# Shaping a nanobody interface with a Doc-like protein

The starting design was a nanobody modelled against a Doc-like protein, where it lay across several helices and a neighbouring loop.

Target sequence: MITLEYICKINKKMIERYGGAGIGIRNKNLAISIIDGINQEVFGRVMYPTVEEKISHIVVGIIQGHIFIDANKRTGLATLLILCDKYNIDVNYDKENLAIEIALNKINESDLSNMLKKWNKK

Starting nanobody: QWQLVESGGGLVQAGGSLRLSCTASGFTPVILATGWYRQTAGNEREWVAFIGSFGITYYADSVKGRFTISRDNAKNTVYLQMNSLKPEDTAVYYCATATYSGGRVTEYWGQGTPVTVSS

In silico complex, binder last:
């Protein structure tokens, strides 16, 4: 789906283009667990079986997990848009507000997954 | 070392409610998911609900609309709110947590908390 290395490149670009306090990962163990977690089987159950649930886990993990020193919202939104484009999901939402509402937990991981499923016309 | 402690079980009348708690005590690795299972005598454990590290929830069909799983990260606690309880919900309820470290998932079980729903 996407590598932590690629997401780190997105974070670097967001800070270089728009500014910020610093480039790079704040919490490496959490960052690794977010990316590796999308394919884990837990007690015999796949936690994130669909593309939408995998995307939601990554994006919410970036934003709410605060895995970068700075630009977590910008990085999370850019990652969402890249993944939605890759999987032909048309984001039908105000993009500026989407990242903010995720950060405030007004849109949680389950909410975002359900929204992506509605936007994915497959 | 760390452990899972369930609480909140007991005896309740049909139609009533209980809230179960699962608290991780001690040092806790990165948690991938926490869930609830239940077991009656002579049967295998039955999955009830899971919550992911950022709040995605899943429910068994038999409890959808009646049970709600939630997390309080400040207290390191996962709750199972059980409403509209039925006699068939009678079981020992187990908390189960999966952690991730060093490329490996490690799975832990609590000791169980008994729930009895009477007619």

Residues are numbered sequentially along each chain, without an antibody numbering scheme. Of the nanobody's binding loops (CDRs), CDR2 placed Phe54 against a helical patch that included target Ile34, His57 and Val60. CDR1 touched target Ser33, Gln40 and Met47, while Tyr100 in CDR3 hydrogen-bonded to target Asp36. Framework and CDR3 residues surrounded Phe43 in the target's loop.

All structures and binding effects here are computed judgments of a predicted interface, not measurements. Each variant was built from, and compared with, the best design so far, called the incumbent.

## CDR2 and its CDR3 neighbours

Phe50Leu + Ile56Phe was expected to bind about as well as the starting design, which remained the incumbent. In CDR2, the smaller Leu50 kept target Met47 but no longer reached Phe43 or Arg45. Phe56 preserved the isoleucine's contacts and added target Ser113. Gains and losses may have cancelled.

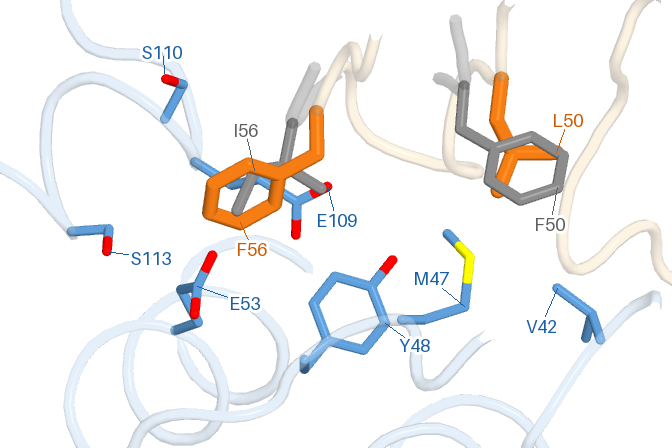
Phe50Leu + Ile56Phe near target Met47, Tyr48, Glu109 and Ser113, with old side chains gray, new ones orange and target residues blue. These views use one predicted model apiece and draw its polar contacts as dashes; the text goes by what most predictions agree on, which may be fewer bonds.

Gly52Arg + Ala96Val + Tyr100Arg was expected to be a far weaker binder. Previously, Gly52 had grazed target Met47 and Tyr48, Ala96 had rested against target Phe43, and Tyr100 had bonded to target Asp36. The variant could not be placed reliably on the target, so no new contacts explained the result.

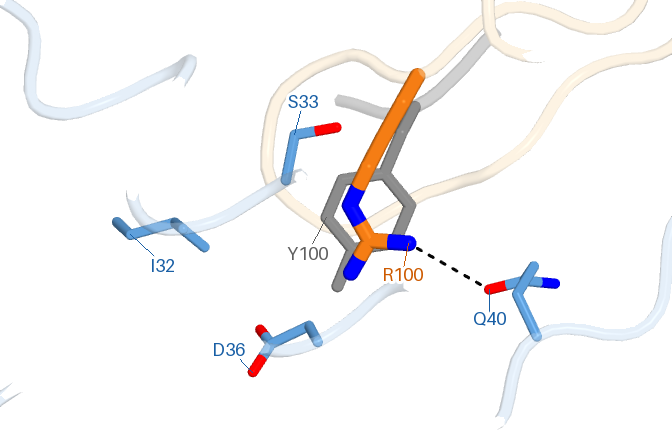
Tyr100Arg with target Ile32, Ser33, Asp36 and Gln40.

Ser53Gln + Tyr58Lys gave a predicted stronger binder and became the incumbent. Ser53 had scarcely reached the target, whereas Gln53 hydrogen-bonded to target Ser33 and His57. Lys58 kept the tyrosine's bond to the target Met47 backbone and replaced a hydrogen bond to target Glu53 with a salt bridge. Together, longer reach and complementary charge apparently outweighed losses elsewhere, including the Ile56 backbone bond to target Glu109.

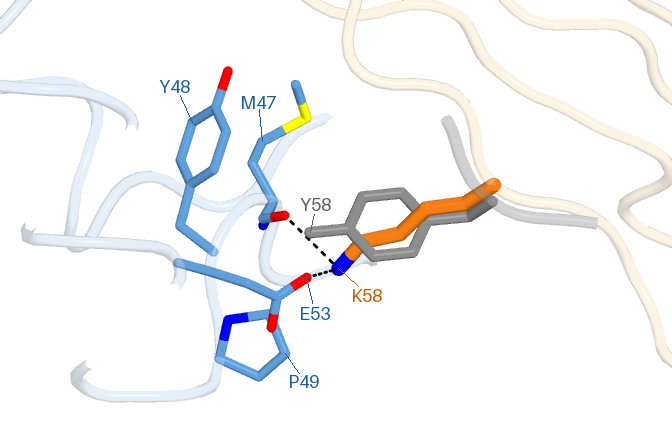
Tyr58Lys beside target Met47, Tyr48, Pro49 and Glu53.

With Phe54Gln + Ala98Met, weaker binding was expected. Gln54 left the patch formed by target Ile34, His57, Val60, Gly61 and Gly65, touching Glu109 instead. In CDR3, Met98 kept target Val42 but exchanged Phe43 for Glu41. A polar amide probably covered the helical patch poorly, although either change could have contributed.

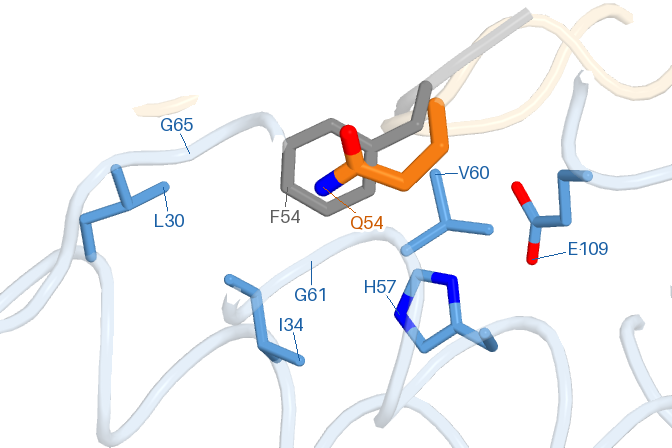
Phe54Gln among target Ile34, His57, Val60 and Glu109.

For Gln53Ala + Phe54Trp, the prediction was a much weaker binder. Alanine could not make the glutamine's hydrogen bonds, and Lys58 lost its bond to the target Met47 backbone. Trp54 gained target Gln64 and Glu109 but lost Ile34 and His57, suggesting that the larger ring could not sit where phenylalanine had.

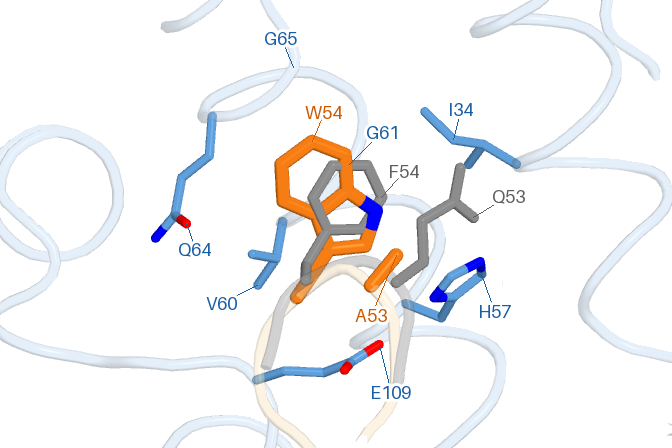
Gln53Ala + Phe54Trp with target Ile34, His57, Val60 and Gln64.

## Contacts along the target helices

Thr97Ser + Tyr100Gly was expected to bind more weakly. Binder position 97 only brushed target Phe43 with either side chain. Tyr100 had lain along target Ile32, Ser33 and Asp36, hydrogen-bonding to the last, while glycine made no lasting contact. Removing the tyrosine seemed the likelier cause.

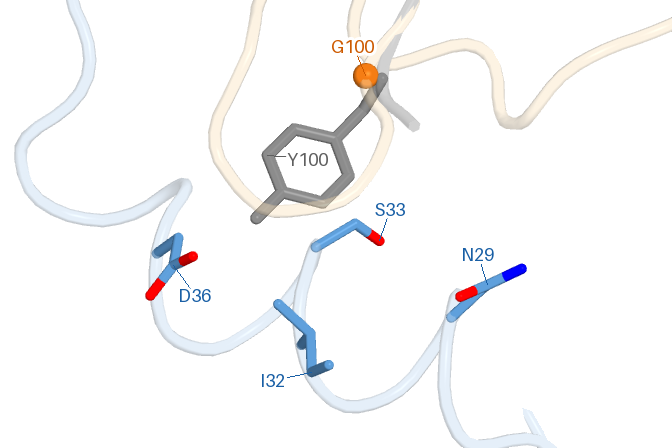
Tyr100Gly opposite target Asn29, Ile32, Ser33 and Asp36.

Gln53Asn + Tyr108Ala yielded a predicted weaker binder. Asparagine carries the same amide as glutamine on a shorter arm, and it made neither bond to target Ser33 or His57. Lys58 also lost its bond to the target backbone. Ala108 gave up only a faint contact with target Phe43, so reach at position 53 probably mattered more.

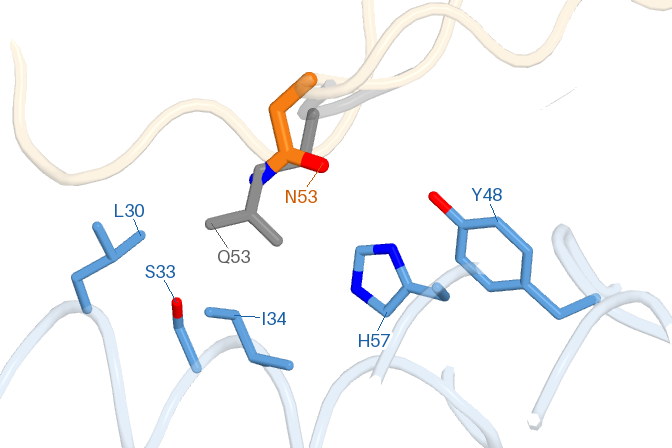
Gln53Asn near target Ser33, Tyr48 and His57.

Gln53Leu + Phe54His + Val105Asn was expected to be a far weaker binder. Leu53 still touched target His57, but its side chain could not hydrogen-bond. The smaller, more polar His54 retained only target Val60 and Gly61, and Asn105 in CDR3 largely withdrew from target Gln40. Polar and nonpolar contacts were thus lost together.

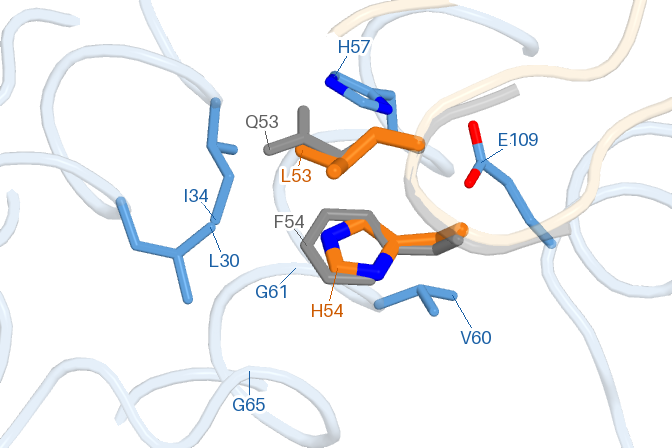
Gln53Leu + Phe54His with target Ile34, His57, Val60 and Gly61.

Ile56Leu + Thr97Ser left predicted binding essentially unchanged and was not kept. Leucine met target Tyr48, Glu109 and Ser110 as isoleucine had, and Ser97 stayed at the fringe of target Phe43. This tolerance of Ser97 further implicated the tyrosine loss in Thr97Ser + Tyr100Gly.

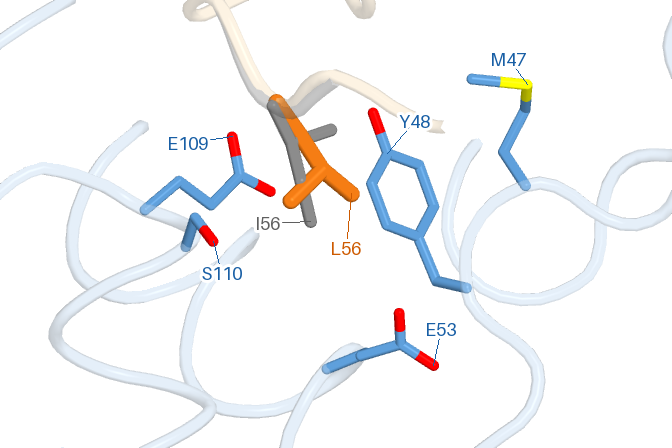
Ile56Leu beside target Tyr48, Glu109 and Ser110.

## The target loop and the helix before it

With Ala33Tyr + Ala96Trp, a much weaker binder was expected. The alanines had touched target Met47 and Phe43, respectively. Tyr33 added target Val42, Tyr48 and a bond to the Gly37 backbone, while Trp96 added target Val42 and Met47. However, binder Glu107 lost its bond to the target Phe43 backbone, and Phe54 lost target Gly65. The bulky rings may have disturbed the surrounding fit.

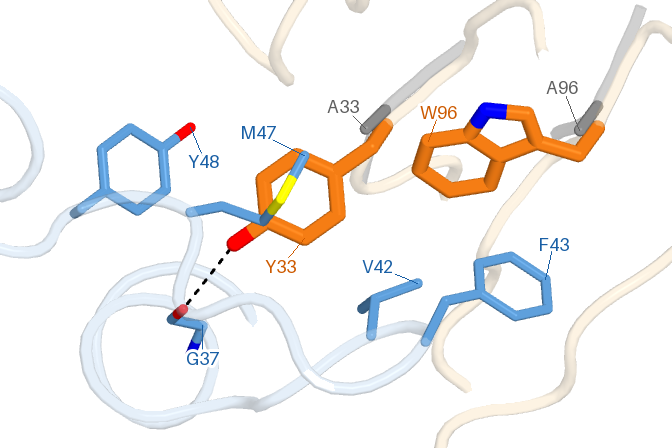
Ala33Tyr + Ala96Trp with target Gly37, Val42, Phe43 and Met47.

Gln53Asn + Tyr100Arg + Gly102Ser was predicted to weaken binding. Asn53 again lacked the glutamine's hydrogen bonds, and Lys58 again lost its bond to the target backbone. Arg100 bonded to target Gln40 and left Asp36 despite their opposite charges. Ser102 lost the glycine's glancing contact with target Asn29. New contacts from Phe54 to target Gln64 and Glu109 apparently did not compensate.

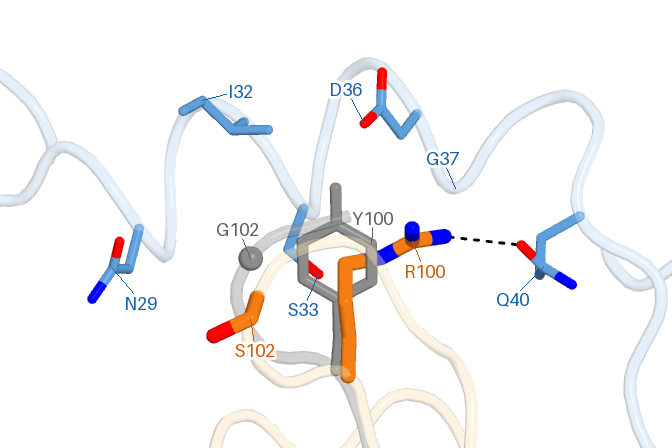
Tyr100Arg + Gly102Ser near target Asn29, Ser33, Asp36 and Gln40.

Leu32Tyr + Tyr100Ala was expected to be a weaker binder. In CDR1, Leu32 had only skimmed the target, whereas Tyr32 settled against target Gly37 and Gln40. Ala100 lost the tyrosine's hold on target Ile32, Ser33 and Asp36, which could have masked any benefit at position 32.

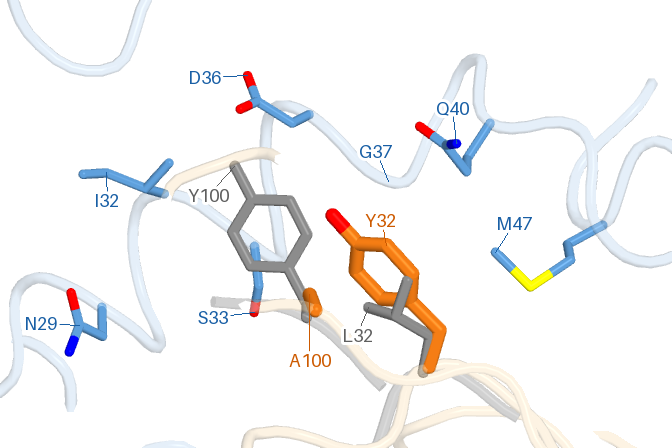
Leu32Tyr + Tyr100Ala with target Ser33, Asp36, Gly37 and Gln40.

For Leu32Phe + Tyr108Phe, weaker binding was predicted. Phe32 reached further than leucine, covering target Ser33, Gly37, Gln40 and Val42, while position 108 remained peripheral to target Phe43. These contacts did not explain the decline.

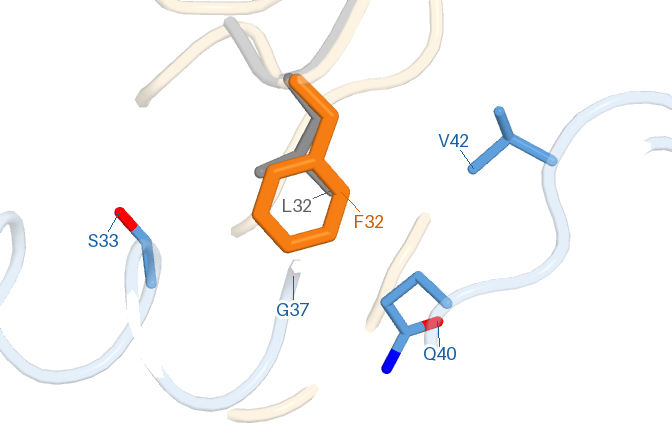
Leu32Phe against target Ser33, Gly37, Gln40 and Val42.

Leu32Tyr + Gly52Leu was expected to be a stronger binder, and both changes entered the incumbent. Tyr32 covered the same residues as Phe32, plus target Met47, and hydrogen-bonded to the backbones of target Ser33 and Gly37. Leu52 rested on target Met47 and Tyr48, which glycine had hardly touched, although Gln53 lost its bond to target His57. An anchoring hydroxyl and added nonpolar contact plausibly helped, but neither change was tested alone.

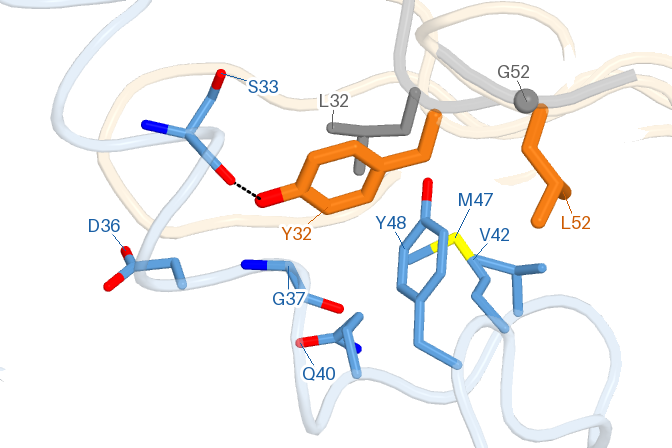
Leu32Tyr + Gly52Leu with target Ser33, Gly37, Met47 and Tyr48.

Tyr32Thr + Val105Asn produced a predicted weaker binder. The short Thr32 gave up the tyrosine's backbone bonds and broad contact, merely grazing target Gln40. Asn105 hydrogen-bonded to that glutamine, which valine had simply touched, but this apparently fell short of replacing the ring.

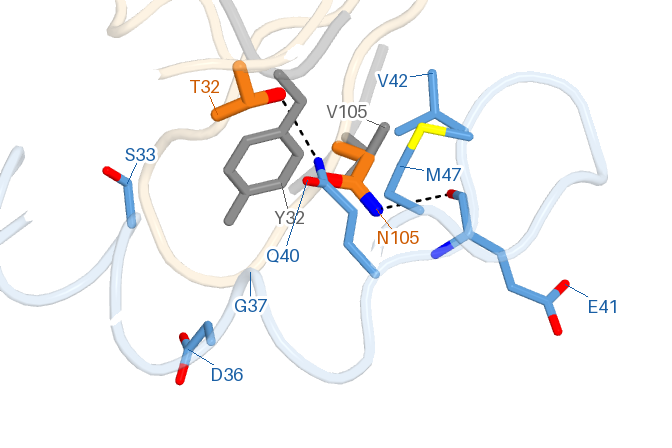
Tyr32Thr + Val105Asn near target Ser33, Gly37, Gln40 and Val42.

## The rim and the aromatic contacts

Pro29Ser + Ile56Thr + Arg104Lys was expected to bind more strongly and became the incumbent. Binder positions 29 and 104 had no persistent target contact before or after. Thr56 traded the isoleucine's contacts with target Tyr48, Glu109 and Ser110 for a hydrogen bond to Glu109, and Phe54 regained target Gly65. A small hydroxyl group may suit this acidic spot, though indirect effects of the other changes remained possible.

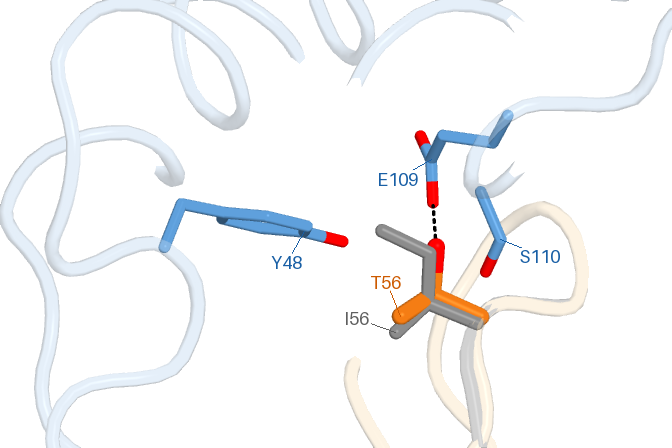
Ile56Thr beside target Tyr48, Glu109 and Ser110.

Tyr32Gln + Phe54Trp + Glu107Leu was expected to be a far weaker binder. Gln32 bonded to target Ser33 but lost Gly37, Gln40 and Val42. Trp54 again missed target Ile34 and His57. Leu107 still touched target Phe43 but lacked the glutamate's bond to its backbone, and Gln53 lost its bond to target Ser33. No single change could be assigned the blame.

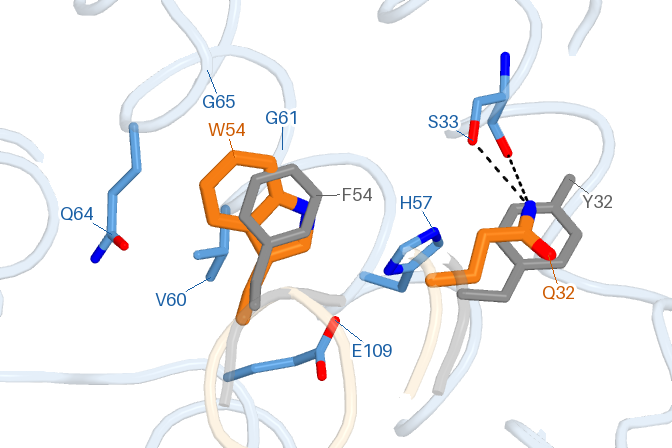
Tyr32Gln + Phe54Trp with target Ser33, His57, Val60 and Gln64.

## The whole interface

The best design carried Pro29Ser + Leu32Tyr + Gly52Leu + Ser53Gln + Ile56Thr + Tyr58Lys + Arg104Lys. It was expected to be a far stronger binder than the starting nanobody, and its interface was predicted with confidence.

Final nanobody: QWQLVESGGGLVQAGGSLRLSCTASGFTSVIYATGWYRQTAGNEREWVAFILQFGTTKYADSVKGRFTISRDNAKNTVYLQMNSLKPEDTAVYYCATATYSGGKVTEYWGQGTPVTVSS

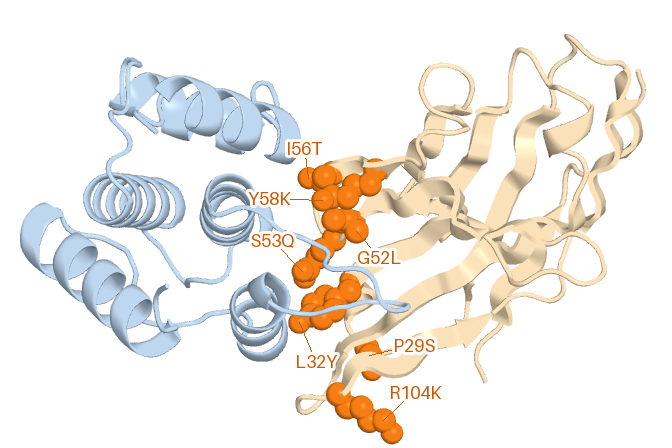
The final complex, with the target pale blue, the binder pale orange and side chains that differ from the start as orange spheres.

Along the target helices, the predictions favored particular aromatic side chains on the binder: Phe54 on the patch around target Ile34 and His57, Tyr100 at target Asp36, and Tyr32 bonded to the target backbone at Ser33 and Gly37. Tyr32 was favored in company with nonpolar Leu52 against target Met47 and Tyr48. The preferred polar groups in CDR2 had suitable reach or charge, with Gln53 extending to target Ser33, Thr56 bonding to target Glu109, and Lys58 pairing with target Glu53. Around target Phe43, the favored arrangement kept small Ala96 and Ala98, hydrogen-bonding Glu107, and the rings of Tyr37, Phe50 and Trp109.

The predictions disfavored variants that replaced Phe54 or Tyr100, shortened Gln53 or removed its amide, stripped the ring from Tyr32, or enlarged the binder's alanines at 33, 96 and 98. Position 56 was more forgiving. Because changes always came in groups, these preferences are inferences, but they suggest that added contact is worth little when it costs the established aromatic fit.